Mutations in an antibody Fv against dynein light chain

The target is a eukaryotic dynein light chain: MCDRKAVIKNANMSEEMQQDWVECASQALEKYSIEKENAAHIKKEFDNKYKPTWHCIVGRNFGSSVTHETKHFNYFYLGQVAILLFKSG

The starting Fv, with its heavy (HC) and light (LC) chains each numbered sequentially, is: VH: QVQLQQSGAELVKPGASVKLSCTPSGFTLKDLFMQWVKQRPEQGLEWIGRILAEFNTVKYDPKFQGKATITADTSSNTAYLQLSSLTSEDTAVYYCASRPLFYDEDDLDYYWGQGTTVTVSS VL: DIEMTQSPSSLGVSVGEKVTMSCKSSQNLFDSIEGKNALAWYQQKPGQSPKLLIYWASNRASGVPDRFTGTGSGTDFTLTISSVKAEDLAVYYCQQNYSSVLTFGAGTKLELK

A model of the two together, with the target as the first chain:
Amino acid sequence: MCDRKAVIKNANMSEEMQQDWVECASQALEKYSIEKENAAHIKKEFDNKYKPTWHCIVGRNFGSSVTHETKHFNYFYLGQVAILLFKSG
Amino acid sequence: QVQLQQSGAELVKPGASVKLSCTPSGFTLKDLFMQWVKQRPEQGLEWIGRILAEFNTVKYDPKFQGKATITADTSSNTAYLQLSSLTSEDTAVYYCASRPLFYDEDDLDYYWGQGTTVTVSS
Amino acid sequence: DIEMTQSPSSLGVSVGEKVTMSCKSSQNLFDSIEGKNALAWYQQKPGQSPKLLIYWASNRASGVPDRFTGTGSGTDFTLTISSVKAEDLAVYYCQQNYSSVLTFGAGTKLELK
Repeated sequence: MCDRKAVIKNANMSEEMQQDWVECASQALEKYSIEKENAAHIKKEFDNKYKPTWHCIVGRNFGSSVTHETKHFNYFYLGQVAILLFKSG
Repeated sequence: QVQLQQSGAELVKPGASVKLSCTPSGFTLKDLFMQWVKQRPEQGLEWIGRILAEFNTVKYDPKFQGKATITADTSSNTAYLQLSSLTSEDTAVYYCASRPLFYDEDDLDYYWGQGTTVTVSS
Repeated sequence: DIEMTQSPSSLGVSVGEKVTMSCKSSQNLFDSIEGKNALAWYQQKPGQSPKLLIYWASNRASGVPDRFTGTGSGTDFTLTISSVKAEDLAVYYCQQNYSSVLTFGAGTKLELK
């Protein structure tokens, strides 16, 4: 049976938060054409709902080293584009 | 050239359900943002909702909640609009429309299907 | 829902005339991330599917002639056709994309006098 959810490469967050992330990413991709704006939207929505401070990176071919709060990390691919979202504070 | 091929016209009775299809060519459905639009005879356009097939996330206009169900089947590369409990108010042309998730900043266009006519007749 | 109000409902024109049509939203459509207003214009010719003309209030979609100009901000938007051609006879719809629930205006029909 095919899993129809987004391909989540590495997630450490609650089911509710993962679902919110999926909806939020969908809204960003519907509205904005460039990765920086997609990242800004996702970060803004998560800061509003789950309190600051969230960080989001959207792009291709990037490396990252981040420190994040437990249960507040999501990294996945949508095609060739990676989306990294985490809370650090 | 991207095309959205929609299923053929439907003549249905009140109270029935109908399922309309939209199949892109030139793109894989998972790489598309897909929306559905209703147009009653000699009336304007009404946005029904949209699906992002990769996430299987759907958003509806509240007035279509319970009337419309939008789904996607990536294995058949087809999006669907199901309409339930049909009444004469559902007689309309139904369009699918889409764009790629990622495109050049200066080159936005939406691709529209030819429309599917649904006629609800007693 | 964000309501979109278009005026006039129809407009009689001669080929070569400059025309304007109005679209007003019940809420401000300015998007701070894009720095632009989330307003689109669509053209629908008789018997055809709609076609995107303008997005982000003033950006022309691919292949749209420069006689079509979108202007406005906030809640008030205008589509201008600088010199109408016979092929421009259609219904024009505005649509907001500010909200996740998109809405269309009722349309302005452009007719030949």

All structures, and all verdicts on whether a mutation helps, harms or maintains binding, come from computation rather than measurement.

The first candidate, HC V58R/Y103T, is superior to the starting design by the score. In CDR-H3, Y103 only rests against target S33, whereas T103 also hydrogen-bonds to it and pairs with it backbone to backbone. A small polar side chain may let the loop settle closer. HC 58, in CDR-H2, has no lasting target contact as either residue, though its share of the gain cannot be separated. Both mutations are kept.

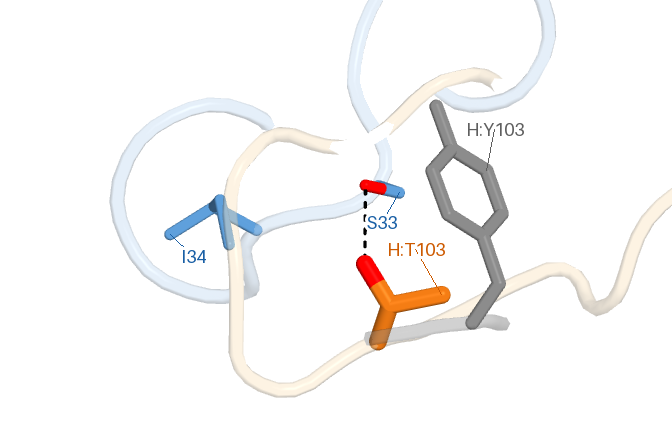
HC Y103T beside target S33 and I34, with the old side chain gray, the new one orange and target residues blue. Dashes in these pictures mark polar contacts in a single prediction; a bond that most other predictions lack is treated as absent in the text.

HC F102Y/Y110R is expected to reduce affinity sharply compared with the best design so far. F102, in CDR-H3, lies against target L29, E35, V58, L78 and V81, a mostly nonpolar patch. Y102 keeps only L78 of these, adds G79 and hydrogen-bonds to the backbone of both, suggesting that its hydroxyl draws the ring out of the patch. R110 merely grazes target E30, where Y110 had no stable contact, and may also contribute.

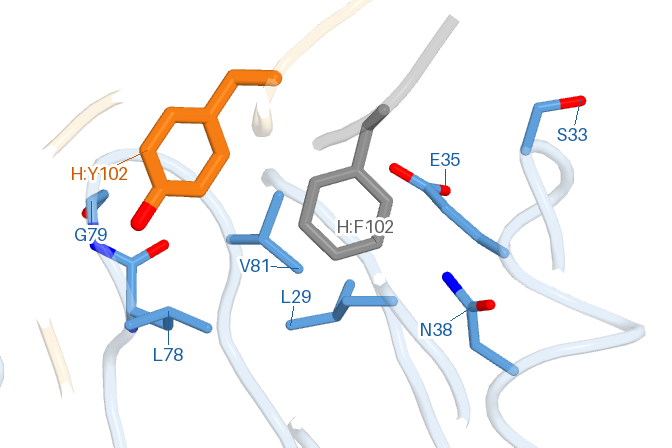
HC F102Y with target L29, S33, E35, N38, L78, G79 and V81.

HC T103Y/D106N is inferior by the score. The restored tyrosine still hydrogen-bonds to target S33, but the backbone pairing disappears, and N106 loses the contact D106 made with target I34. This fits a preference for threonine at HC 103, although neither mutation is tested alone.

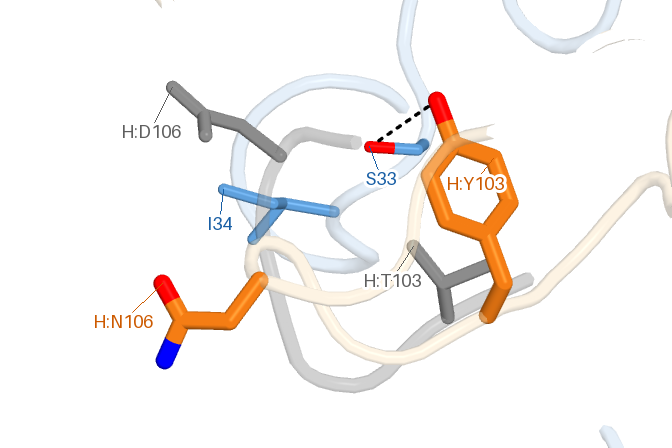
HC T103Y/D106N with target S33 and I34.

Pairing HC R99H with LC D31I is expected to reduce affinity greatly. In the best design so far, R99 in CDR-H3 hydrogen-bonds to the backbone of target L29 and E30, while D31 in CDR-L1 forms a salt bridge with target K31 and a hydrogen bond with Y32. Histidine lacks arginine's reach and isoleucine lacks charge, so both anchors are probably lost, but the candidate has no reliable pose to confirm it.

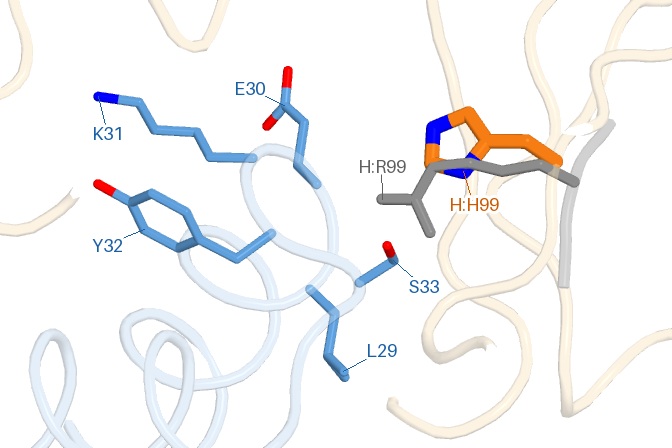
HC R99H overlaid on the earlier design's pose, with target L29 through S33.

HC D106V is about level by the score. This CDR-H3 residue trades contact with target I34 for a backbone hydrogen bond to S33, so its acidic side chain appears dispensable. The best design so far stays as it is.

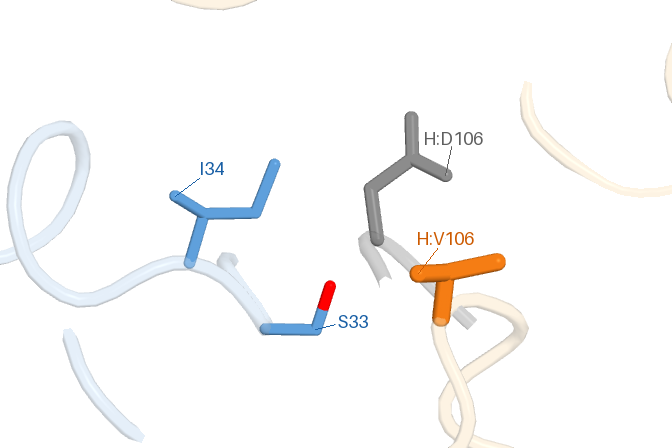
HC D106V with target S33 and I34.

The candidate combining HC F102Y and LC D31N is far inferior by the score. It cannot be placed on the target with confidence. Tyrosine again brings a hydroxyl to the nonpolar patch, and asparagine lacks the charge that pairs with target K31. Either change could be responsible.

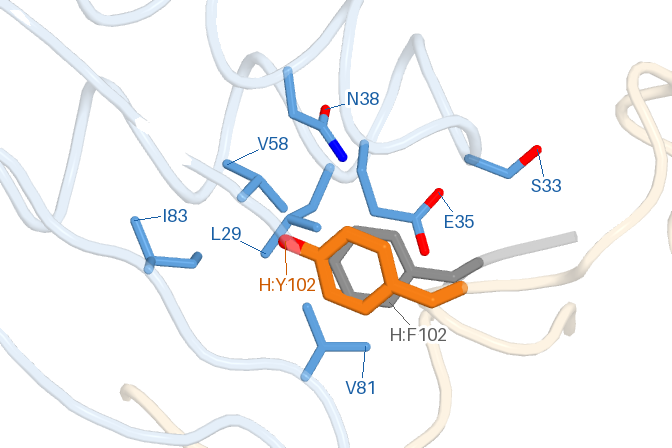
HC F102Y with target L29, S33, E35, N38, V58, V81 and I83.

In CDR-H2, HC F55W is expected to reduce affinity. F55 sits against helix residues W21, V22 and A25 and strand residues F76 and L78 of the target. Tryptophan reaches L29 and I83 but gives up F76, while neighboring HC L52 and E54 lose target L29 and F76, respectively. The larger ring may crowd its neighbors out of place.

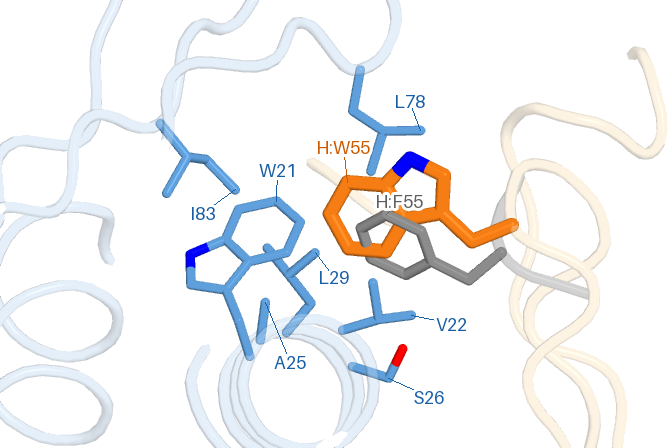
HC F55W with target W21, V22, A25, S26, L29, L78 and I83.

HC E54Q with LC I33F is markedly inferior by the score. HC 54 still touches target F76 and L78, and LC 33, in CDR-L1, still touches target Y32, E37, A40 and H41. Hydrogen bonds from LC S32 to target K44 and from HC D107 to target S33 are lost, but the contacts do not readily explain so large a drop.

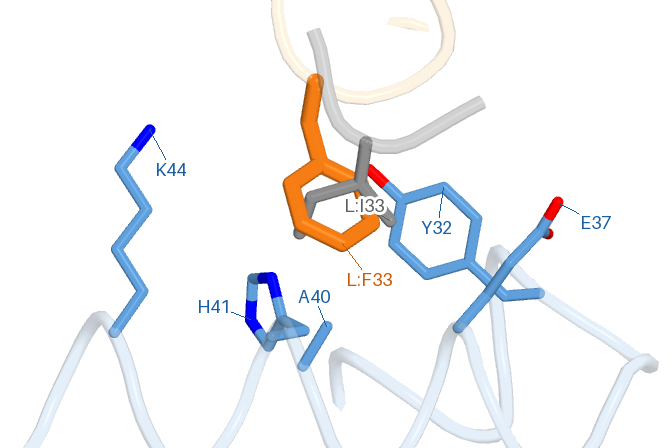
LC I33F with target Y32, E37, A40, H41 and K44.

On its own, HC F102E is expected to reduce affinity. Glutamate abandons the patch that phenylalanine covered, forming instead a salt bridge with target R60 and a hydrogen bond to the Q80 backbone. These polar bonds apparently do not repay the lost nonpolar burial.

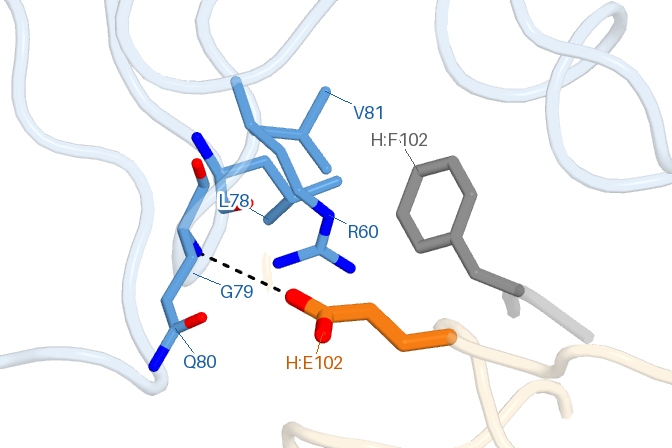
HC F102E with target R60 and L78 through V81, the old binder overlaid on the new pose.

By the score, HC F55R is far inferior. No dependable pose emerges. Burying a charge where phenylalanine met target W21, V22, A25, F76 and L78 is likely to be costly.

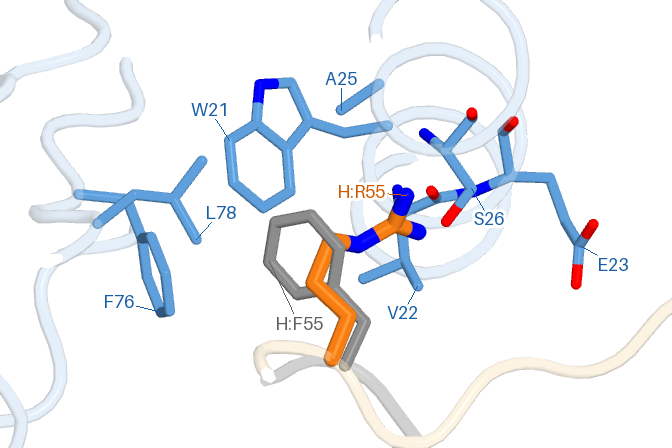
HC F55R overlaid on the earlier design's pose, with target W21, V22, E23, A25, S26, F76 and L78.

HC R99I is expected to reduce affinity substantially. The pose is again uncertain, but isoleucine's side chain cannot donate hydrogen bonds to the backbone of target L29 and E30. These residues lie near the end of a helix, where exposed carbonyls suit arginine, and this single mutation shows how much the prediction depends on it.

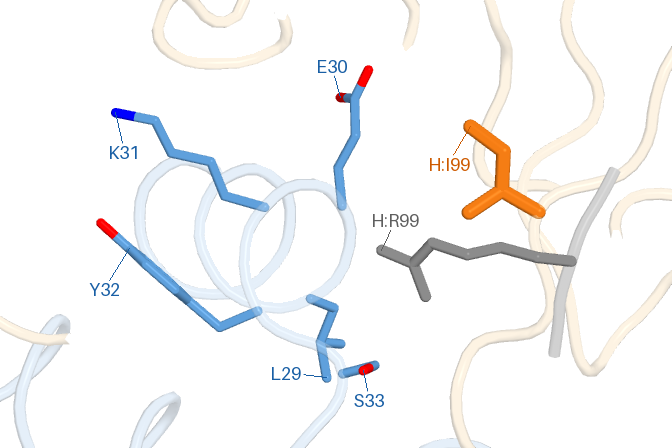
HC R99I with target L29 through S33.

HC E105R is expected to leave affinity roughly unchanged. E105, in CDR-H3, bonds to target S33 through its backbone. R105 only brushes that residue, but HC D106 picks up a backbone bond to it, which may explain why the charge reversal is tolerated. The mutation is not retained.

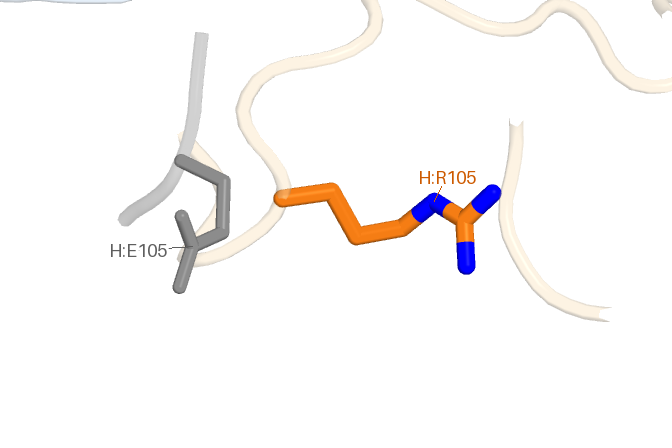
HC E105R with the old binder overlaid on the new pose and no target residue near enough to draw.

HC F55L is superior by the score. Leucine keeps target W21, A25, F76 and L78 and exchanges V22 for S26, while HC E54 loses its contact with F76. Given the tryptophan and arginine results, the site seems to favor a nonpolar side chain of moderate size. This candidate becomes the best design so far.

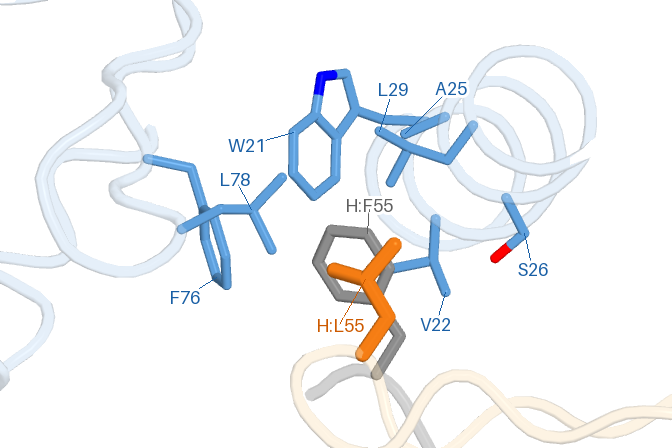
HC F55L with target W21, V22, A25, S26, L29, F76 and L78.

Adding HC E54K/L101Y is expected to reduce affinity severely. Beforehand, E54 lies against target L78, and L101 in CDR-H3 only skims target L29, Y32 and S33. The charge reversal or the added bulk could disturb nearby nonpolar contacts, but without a trustworthy pose the cause remains open.

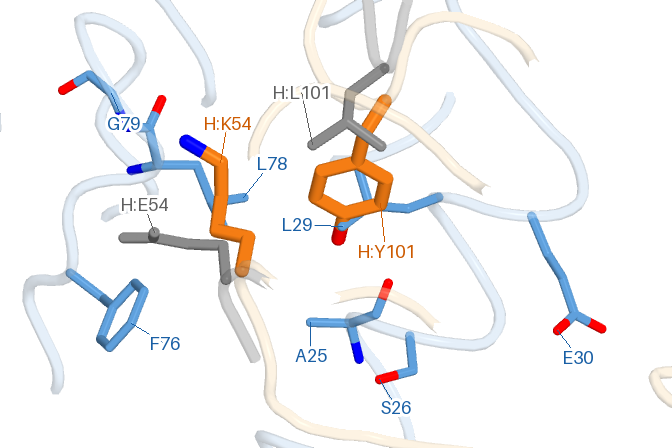
HC E54K/L101Y overlaid on the earlier design's pose, with target A25, S26, L29, E30, F76, L78 and G79.

HC D107T is expected to enhance affinity. D107, in CDR-H3, hardly reaches target S33, and T107 has no persistent contact, so the effect is probably indirect. HC D106 no longer sits near the like charge of target E37 or against I34, which HC E105 now touches. Target K31 loses HC L108 but gains packing from LC D31 and W56. Removing an acid may let this acidic loop sit more comfortably, and the mutation is kept.

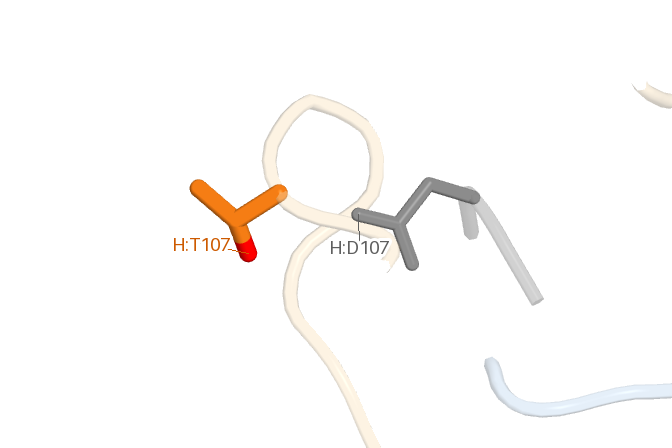
HC D107T with the old binder overlaid on the new pose and no target residue near enough to draw.

The best design overall carries HC F55L/V58R/Y103T/D107T, has a confidently modelled interface and is far superior to the start by the score: VH: QVQLQQSGAELVKPGASVKLSCTPSGFTLKDLFMQWVKQRPEQGLEWIGRILAELNTRKYDPKFQGKATITADTSSNTAYLQLSSLTSEDTAVYYCASRPLFTDEDTLDYYWGQGTTVTVSS VL: DIEMTQSPSSLGVSVGEKVTMSCKSSQNLFDSIEGKNALAWYQQKPGQSPKLLIYWASNRASGVPDRFTGTGSGTDFTLTISSVKAEDLAVYYCQQNYSSVLTFGAGTKLELK

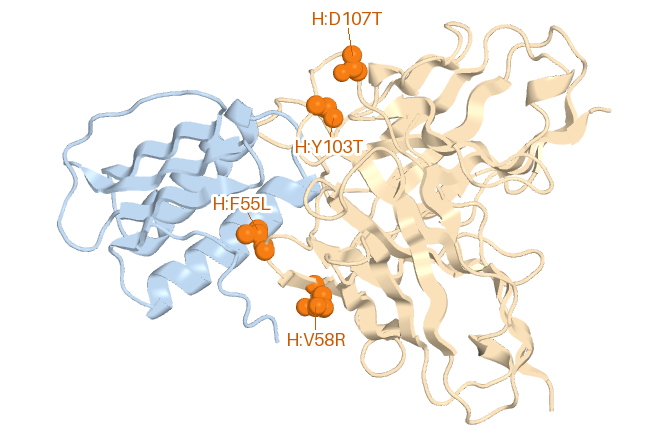
The final complex, with the target pale blue, the binder pale orange and side chains that differ from the start as orange spheres.

The predictions favor two nonpolar anchors on this target: leucine at HC 55, against target W21, A25, F76 and L78, and phenylalanine at HC 102, against target L29, V58, L78 and V81. Between them in importance and no easier to replace are polar contacts along target L29 to S33, chiefly arginine at HC 99 bonding to the backbone. Threonine at HC 103 and aspartate at LC 31 also appear to suit target S33 and K31, though both were changed only alongside other mutations.

The predictions disfavor charge at either nonpolar anchor, tryptophan at HC 55 and loss of the arginine at HC 99. Tyrosine at HC 102 and changes at HC 54, HC 101 or LC 33 deserve caution, on the evidence of paired mutations only. The acidic stretch at HC 105 to 107 offers the most freedom, with neutral threonine preferred to aspartate at HC 107.